The target was a general stress protein FMN-binding split barrel domain-containing protein from Actinomycetes.

Target sequence: MTDQQLSKETVVKQLRNADWVMLTSTGADGKLVSHPMTPQEVTDDADVLFLFSTAVSQAEALKKSNHVNIAVSETGSWLSVAATVEFVDDQAKIDELWNEDMEAYFDGRHDPNLGLLRANAESAQSWGLSGGKIENLFEMAKSRVTGDKPDGGTGTAEL

Starting minibinder sequence: MRVEVLFNGEFADEVEIAPDFGSVFDAVAEAEAAALRRAPGAFYVRLDVIADDGRKVALVTITRDGETGRIRRSLFVKDWEALDPRKQQ

Structure prediction before any mutation:
Amino acid sequence: MTDQQLSKETVVKQLRNADWVMLTSTGADGKLVSHPMTPQEVTDDADVLFLFSTAVSQAEALKKSNHVNIAVSETGSWLSVAATVEFVDDQAKIDELWNEDMEAYFDGRHDPNLGLLRANAESAQSWGLSGGKIENLFEMAKSRVTGDKPDGGTGTAEL
Amino acid sequence: MRVEVLFNGEFADEVEIAPDFGSVFDAVAEAEAAALRRAPGAFYVRLDVIADDGRKVALVTITRDGETGRIRRSLFVKDWEALDPRKQQ
């Protein structure tokens, strides 16, 4: 009997392996929009950090409605992470994540239009054909601040 | 809209594209294929997505690890509405 459960460690690994994710958020007009982004860091707690331009309308929309979904889709593997976002005032982290290619996009690492967006993961579901086999949905381990649990097929994740 | 491609820090190509993410990803795929033909070992490819007014809209990098051969891709988008046809008139 195979007994698989979606763990925080597995979610973190899947997020770190992805070249980019689809971030779905609520736009200024109230509609859901998705676009690809590459995480600059995925923490051991499955939080996702993005460097982000604060001078665009999307930044204001995220302040008004901070519930997002982070999705990864690769051949035979899908991940969906429900999260909330916040803008983090942490210049030390920006300095750590900064790379020289960004010099063409910002006026250095202290550019006031350069911000840090953190997505705090709340729950996740994954599906996959590991080695040509169907994988069960796994529960993501998190702090027990959320009581609602998703239902689904074999291996439903509860967070 | 155009994409300027650098291979290991040197100009390699420039491609006109439609202003949408799909066209960006097509350019990424072509740049990766070209890099693999030029240097099957380690490489670093940079693509800058540039609007007609000269603004840099997005940055893509493609790296190949010399030890594992693994290819990683990274996308930073400064102005994603410039790449969303629904936001263009």

None of these binders was made or assayed; all structures and binding effects are computed predictions.

## Step 1

The swaps were Phe21→His, Tyr44→Phe, Leu59→Lys and Leu75→Tyr. On the target, Phe21 had touched His35 and Pro36, Tyr44 had hydrogen-bonded to Asp101, Leu59 had contacted Asp101 and Tyr105, and Leu75 had met Pro36 and Thr38. The set seemed to hurt predicted binding and was dropped.

Lys59 gained a salt bridge to target Asp101, but Phe44, lacking a hydroxyl, lost that residue, and His21 retained only Pro36. Tyr75 kept leucine's contacts. The losses may have outweighed the new charge pair.

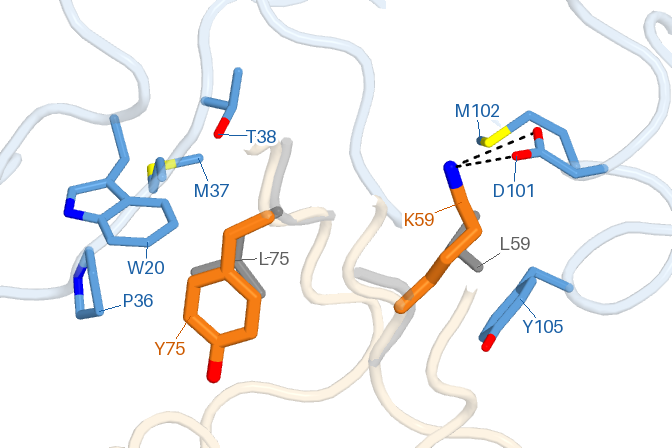
Leu75→Tyr and Leu59→Lys with target Pro36, Thr38, Asp101 and Tyr105; old side chains are gray, new ones orange and target residues blue. Here and below, any dashes link polar atoms that lie close in one sampled model; some don't hold up in repeat predictions, and the text doesn't count them.

## Step 2

Arg46→Lys, Ala58→Phe and Trp80→Tyr were combined. Arg46 had gripped target Asp101, Ala58 had bonded through its backbone to target Tyr105, and Trp80 had lain against target His35 and Gln58. The variant was classed as neutral for predicted affinity and was not kept.

Lys46 lost the salt bridge and hydrogen bond, while Phe58 preserved the backbone bond. Tyr80 exchanged a hydrogen bond to target Gln58 for one to the Pro36 backbone. Gains and losses perhaps cancelled.

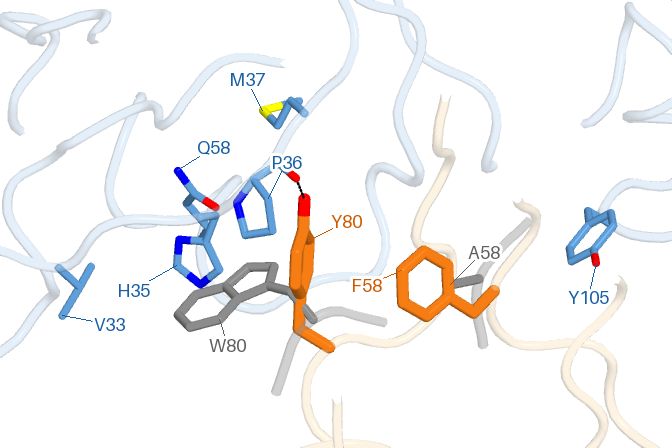
Trp80→Tyr and Ala58→Phe with target His35, Pro36, Gln58 and Tyr105.

## Step 3

This step introduced Phe21→Thr, Ala58→Ser, Phe76→Ala and Arg86→Gly. Phe76 had nestled among target Leu51, Met102, Tyr105 and Phe106. Phe21 had touched the target's His35 and Pro36, Ala58 its Tyr105, and Arg86 had grazed its Val33. Under these swaps, predicted binding was far worse, and they were discarded.

The binder could no longer be placed reliably. Removing the Phe76 ring from its hydrophobic patch was a plausible cause, although it was not tested alone.

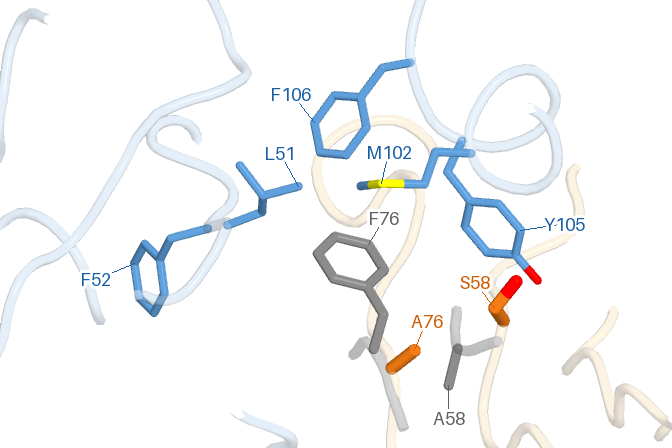
Phe76→Ala and Ala58→Ser, laid onto the earlier design's pose, with target Leu51, Met102, Tyr105 and Phe106.

## Step 4

The swaps were Phe25→Ile, Ala58→Asp and Trp80→Leu. Phe25 had covered target Trp20 and Pro36, Ala58 had bonded to target Tyr105, and Trp80 had met target His35 and Gln58. When the set was modeled, the complex was greatly destabilized, so the starting sequence remained the working design.

Ile25 no longer reached target Pro36, and Leu80 touched Gln58 without hydrogen-bonding to it. Asp58 kept its backbone bond, but binder Phe76 lost target Tyr105. Poorer aromatic packing may have contributed.

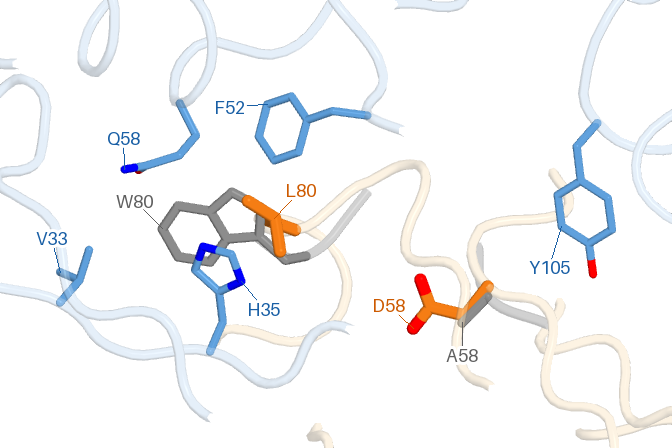
Trp80→Leu and Ala58→Asp with target His35, Phe52, Gln58 and Tyr105.

## Step 5

Leu75→Ile was made alone. The leucine had rested on target Pro36 and formed backbone hydrogen bonds with Thr38. With this swap engineered in, the target was predicted to find the binder a tighter partner, and the variant became the working design.

Ile75 kept those contacts and added target Trp20 and Met37, while binder Ser74 settled against Thr38. Isoleucine's β-branched shape favors strands and may have improved the fit in this background.

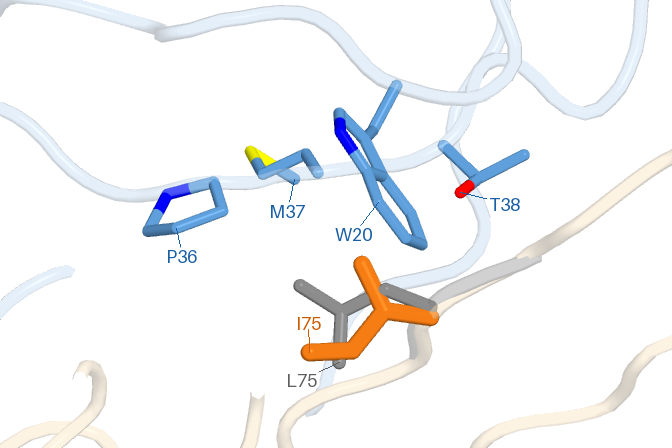
Leu75→Ile with target Trp20, Pro36, Met37 and Thr38.

## Step 6

Lys56→His altered a loop residue that had leaned on target Tyr105. The swap seemed not to matter for predicted binding and was set aside.

His56 also reached target Ala104, and binder Lys87 paired with target Asp29, while binder Tyr44 lost its packing against Asp101. These shifts apparently amounted to little.

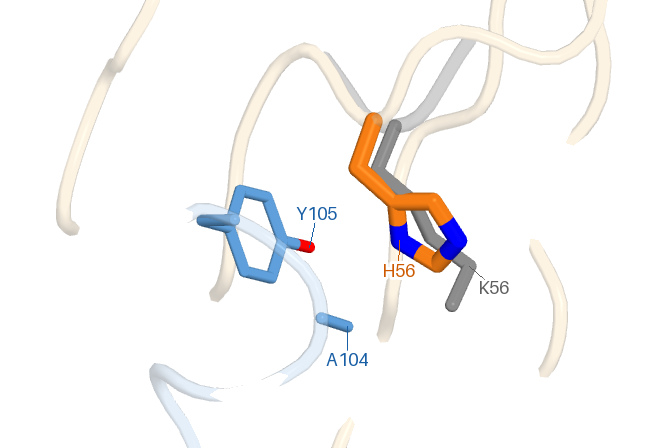
Lys56→His with target Ala104 and Tyr105.

## Step 7

Lys56→His was combined with Phe21→Leu, Val57→Leu and Lys87→Tyr. Lys56 had contacted target Tyr105, which Val57 only brushed; Phe21 had touched target Pro36, and Lys87 had no stable partner. The variant was classed as affinity-enhancing in the prediction, and all four swaps entered the working design.

His56 again added target Ala104, and binder Asp79 gained target Val56. The other swapped positions changed no contacts. Since His56 alone had been neutral, the contacts did not readily explain the gain.

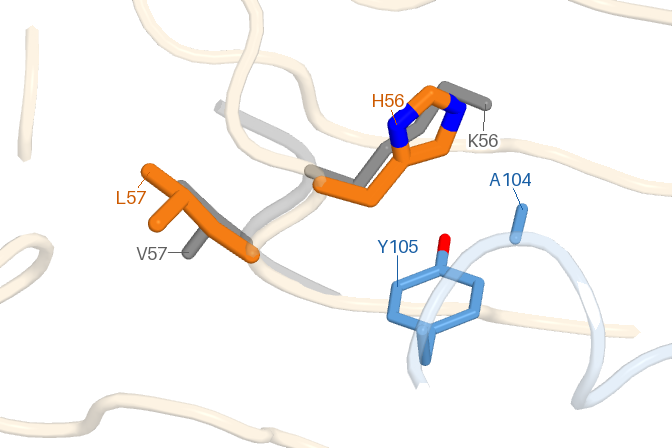
Lys56→His and Val57→Leu with target Ala104 and Tyr105.

## Step 8

The swaps were Leu36→Arg, Asp48→Glu, Ile75→Phe and Tyr87→Arg. Asp48 had hydrogen-bonded to target Tyr105, and Ile75 had engaged target Trp20, Met37 and Thr38. Leu36 and Tyr87 had made no lasting target contact. Under this combination, modeled binding was much worse, and the working design stood.

The longer Glu48 lost its hydrogen bond, and Phe75 touched target Pro36 instead of Met37. Either could have mattered, as could placing a charge at position 36 in the binder's helix.

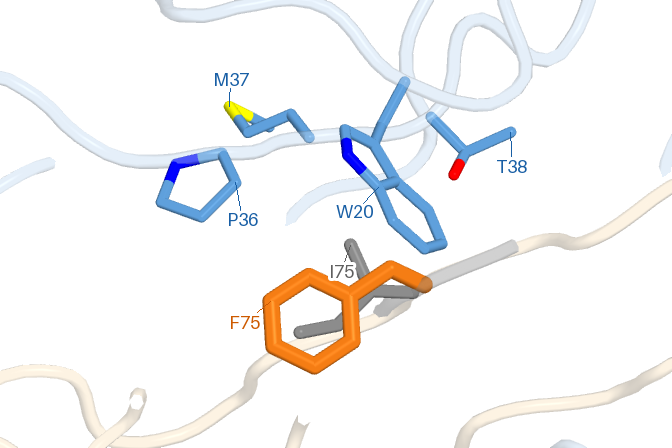
Ile75→Phe with target Trp20, Pro36, Met37 and Thr38.

## Step 9

Tyr44→Arg, Arg55→Asn and Trp80→Tyr were applied together. Tyr44 had hydrogen-bonded to target Asp101, Trp80 now lay against target His35, Pro36 and Met37, and Arg55 had no regular partner. When these swaps were modeled, the complex was stabilized, and all were carried forward.

Arg44 formed a salt bridge with target Asp101, and Tyr80 hydrogen-bonded to the target's Pro36 backbone. Asn55 stayed out of contact. Both new polar interactions may have helped, though neither was isolated.

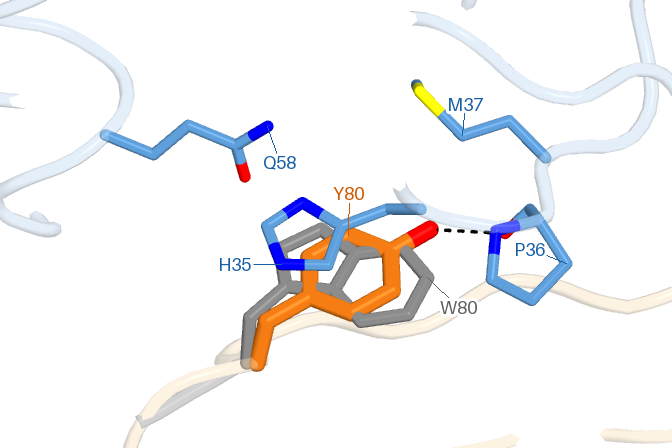
Trp80→Tyr with target His35, Pro36, Met37 and Gln58.

## Step 10

Arg46→Lys was tested alone. The arginine had held target Asp101 through packing, a salt bridge and a hydrogen bond to its backbone. The target was predicted to find this binder an essentially unchanged partner, and Arg46 stayed.

Lys46 lost the hydrogen bond but this time kept the salt bridge, suggesting that either basic side chain could serve.

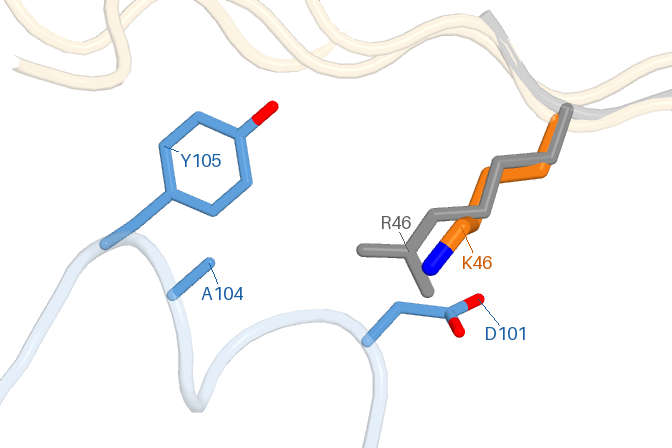
Arg46→Lys with target Asp101, Ala104 and Tyr105.

## Step 11

Ser74→Lys replaced a strand residue that had touched target Thr38. It seemed to make little difference to computed binding and was not adopted.

Lys74 kept that contact without forming a salt bridge, and binder Arg72 added packing against target Asp19. The position apparently had room for length but little use for charge.

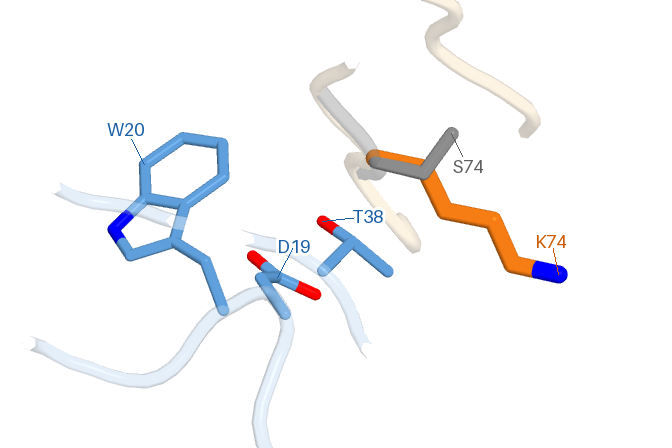
Ser74→Lys with target Asp19, Trp20 and Thr38.

## Step 12

Ile75→Leu restored the original residue where isoleucine had contacted target Trp20, Met37 and Thr38. The reversion was classed as neutral for predicted affinity, and Ile75 was retained.

Leu75 kept the backbone bonds and touched target Trp20 and Pro36. Unlike in the starting design, it reached Trp20, which might explain why isoleucine's earlier advantage did not recur.

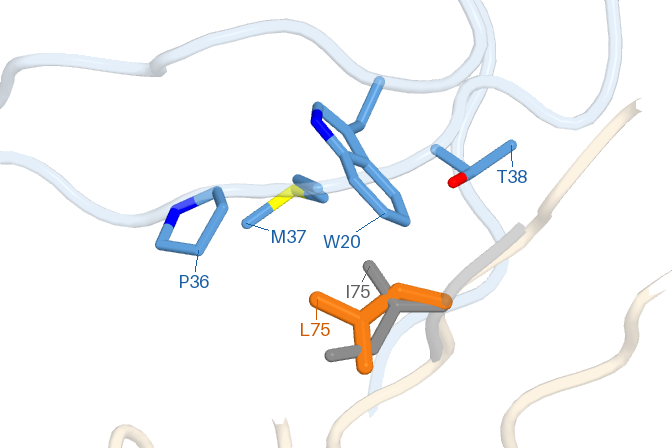
Ile75→Leu with target Trp20, Pro36, Met37 and Thr38.

## Step 13

Ile75→His changed the same residue, which had packed against target Trp20 and Met37 and paired its backbone with Thr38. Under this swap, predicted binding was far worse, and it was rejected.

His75 hydrogen-bonded to target Thr38 but lost the backbone-to-backbone pairing and the Met37 contact; binder Ser74 also left Thr38. A polar ring probably suited this hydrophobic site poorly and pulled the strand out of position.

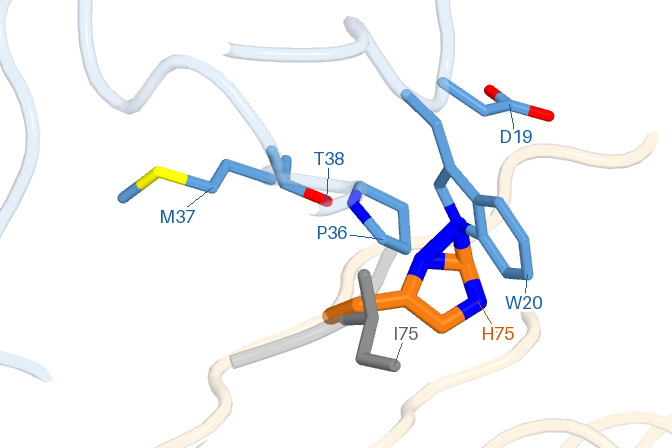
Ile75→His with target Trp20, Pro36, Met37 and Thr38.

## Step 14

Lys78→Arg replaced a loop residue that had lain along target Tyr105 and hydrogen-bonded to its backbone. When it was modeled, the complex was about as stable as before, so Lys78 remained.

Arg78 gave up the packing but preserved the hydrogen bond, which was perhaps the more useful interaction.

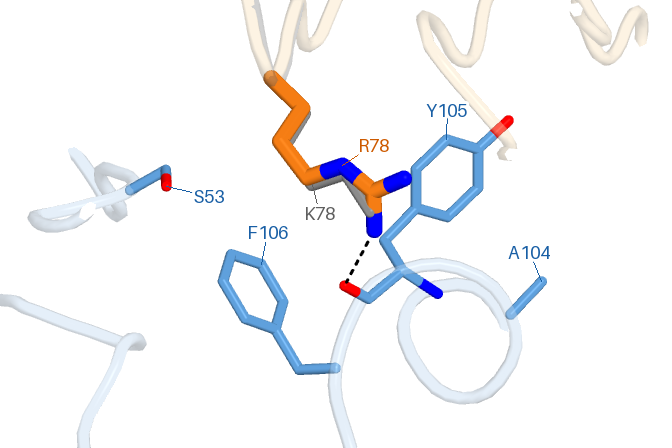
Lys78→Arg with target Ala104, Tyr105 and Phe106.

## Step 15

The swaps were Arg46→Ile, Leu59→Lys, Ser74→Thr and Lys78→His. On the target, Arg46 had bound Asp101, Leu59 had touched Asp101 and Tyr105, Ser74 had met Thr38, and Lys78 had bonded to Tyr105. The target was predicted to find this variant a much looser partner, and it was dropped.

Ile46 lost the target altogether, while His78 touched Tyr105 and Phe106 without a hydrogen bond. Binder Asp48 lost its bond to Tyr105, and Ile75 its backbone pairing with Thr38, though Thr74 kept its contact. Lys59's new bonds to target Asp101 and Tyr105 apparently could not compensate.

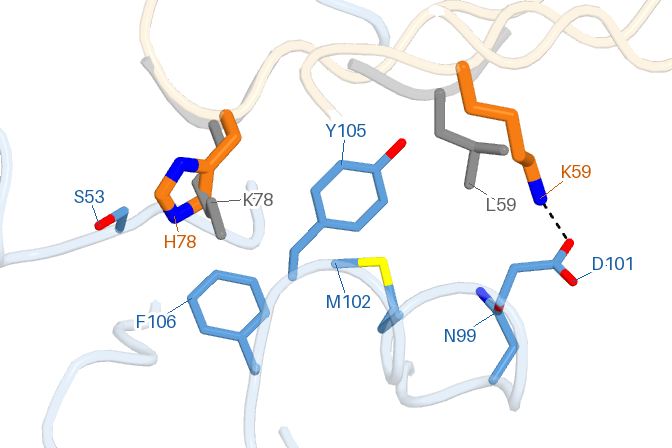
Lys78→His and Leu59→Lys with target Asp101, Met102, Tyr105 and Phe106.

## Final design and target preferences

The best design came from step 9 and included the swaps from steps 5 and 7. It was predicted to bind far better than the starting design, with a confidently modeled interface.

Final sequence: MRVEVLFNGEFADEVEIAPDLGSVFDAVAEAEAAALRRAPGAFRVRLDVIADDGNHLALVTITRDGETGRIRRSIFVKDYEALDPRYQQ

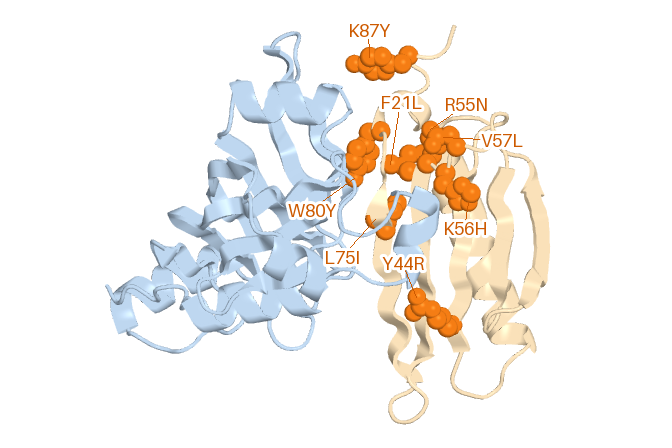
The final complex, with the target pale blue, the binder pale orange and side chains differing from the start shown as orange spheres.

The predictions favored a binder strand paired with the target's Thr38 backbone, carrying isoleucine or leucine at position 75 against target Trp20. On that strand, Arg72 and Arg73 formed salt bridges with target Asp19, and aromatic Phe76 met target Met102, Tyr105 and Phe106. Leu21 and Phe25 supplied hydrophobic cover for target Pro36, whose backbone accepted a hydrogen bond from binder Tyr80.

Around target Asp101, the favored arrangement was arginine at binder position 44 and arginine or lysine at 46. Target Tyr105 was best served by hydrogen bonds from binder Asp48, the Ala58 backbone and lysine or arginine at 78. Binder positions 56 and 74 tolerated the single swaps tried.

The clearest thing to avoid was histidine at binder position 75. Larger rings there, alanine at 76, lysine at 59, and swaps that removed hydrogen bonds to target Asp101 or Tyr105 without a basic residue in their place appeared in poorer predicted binders, but only in combinations, so their individual costs remained uncertain.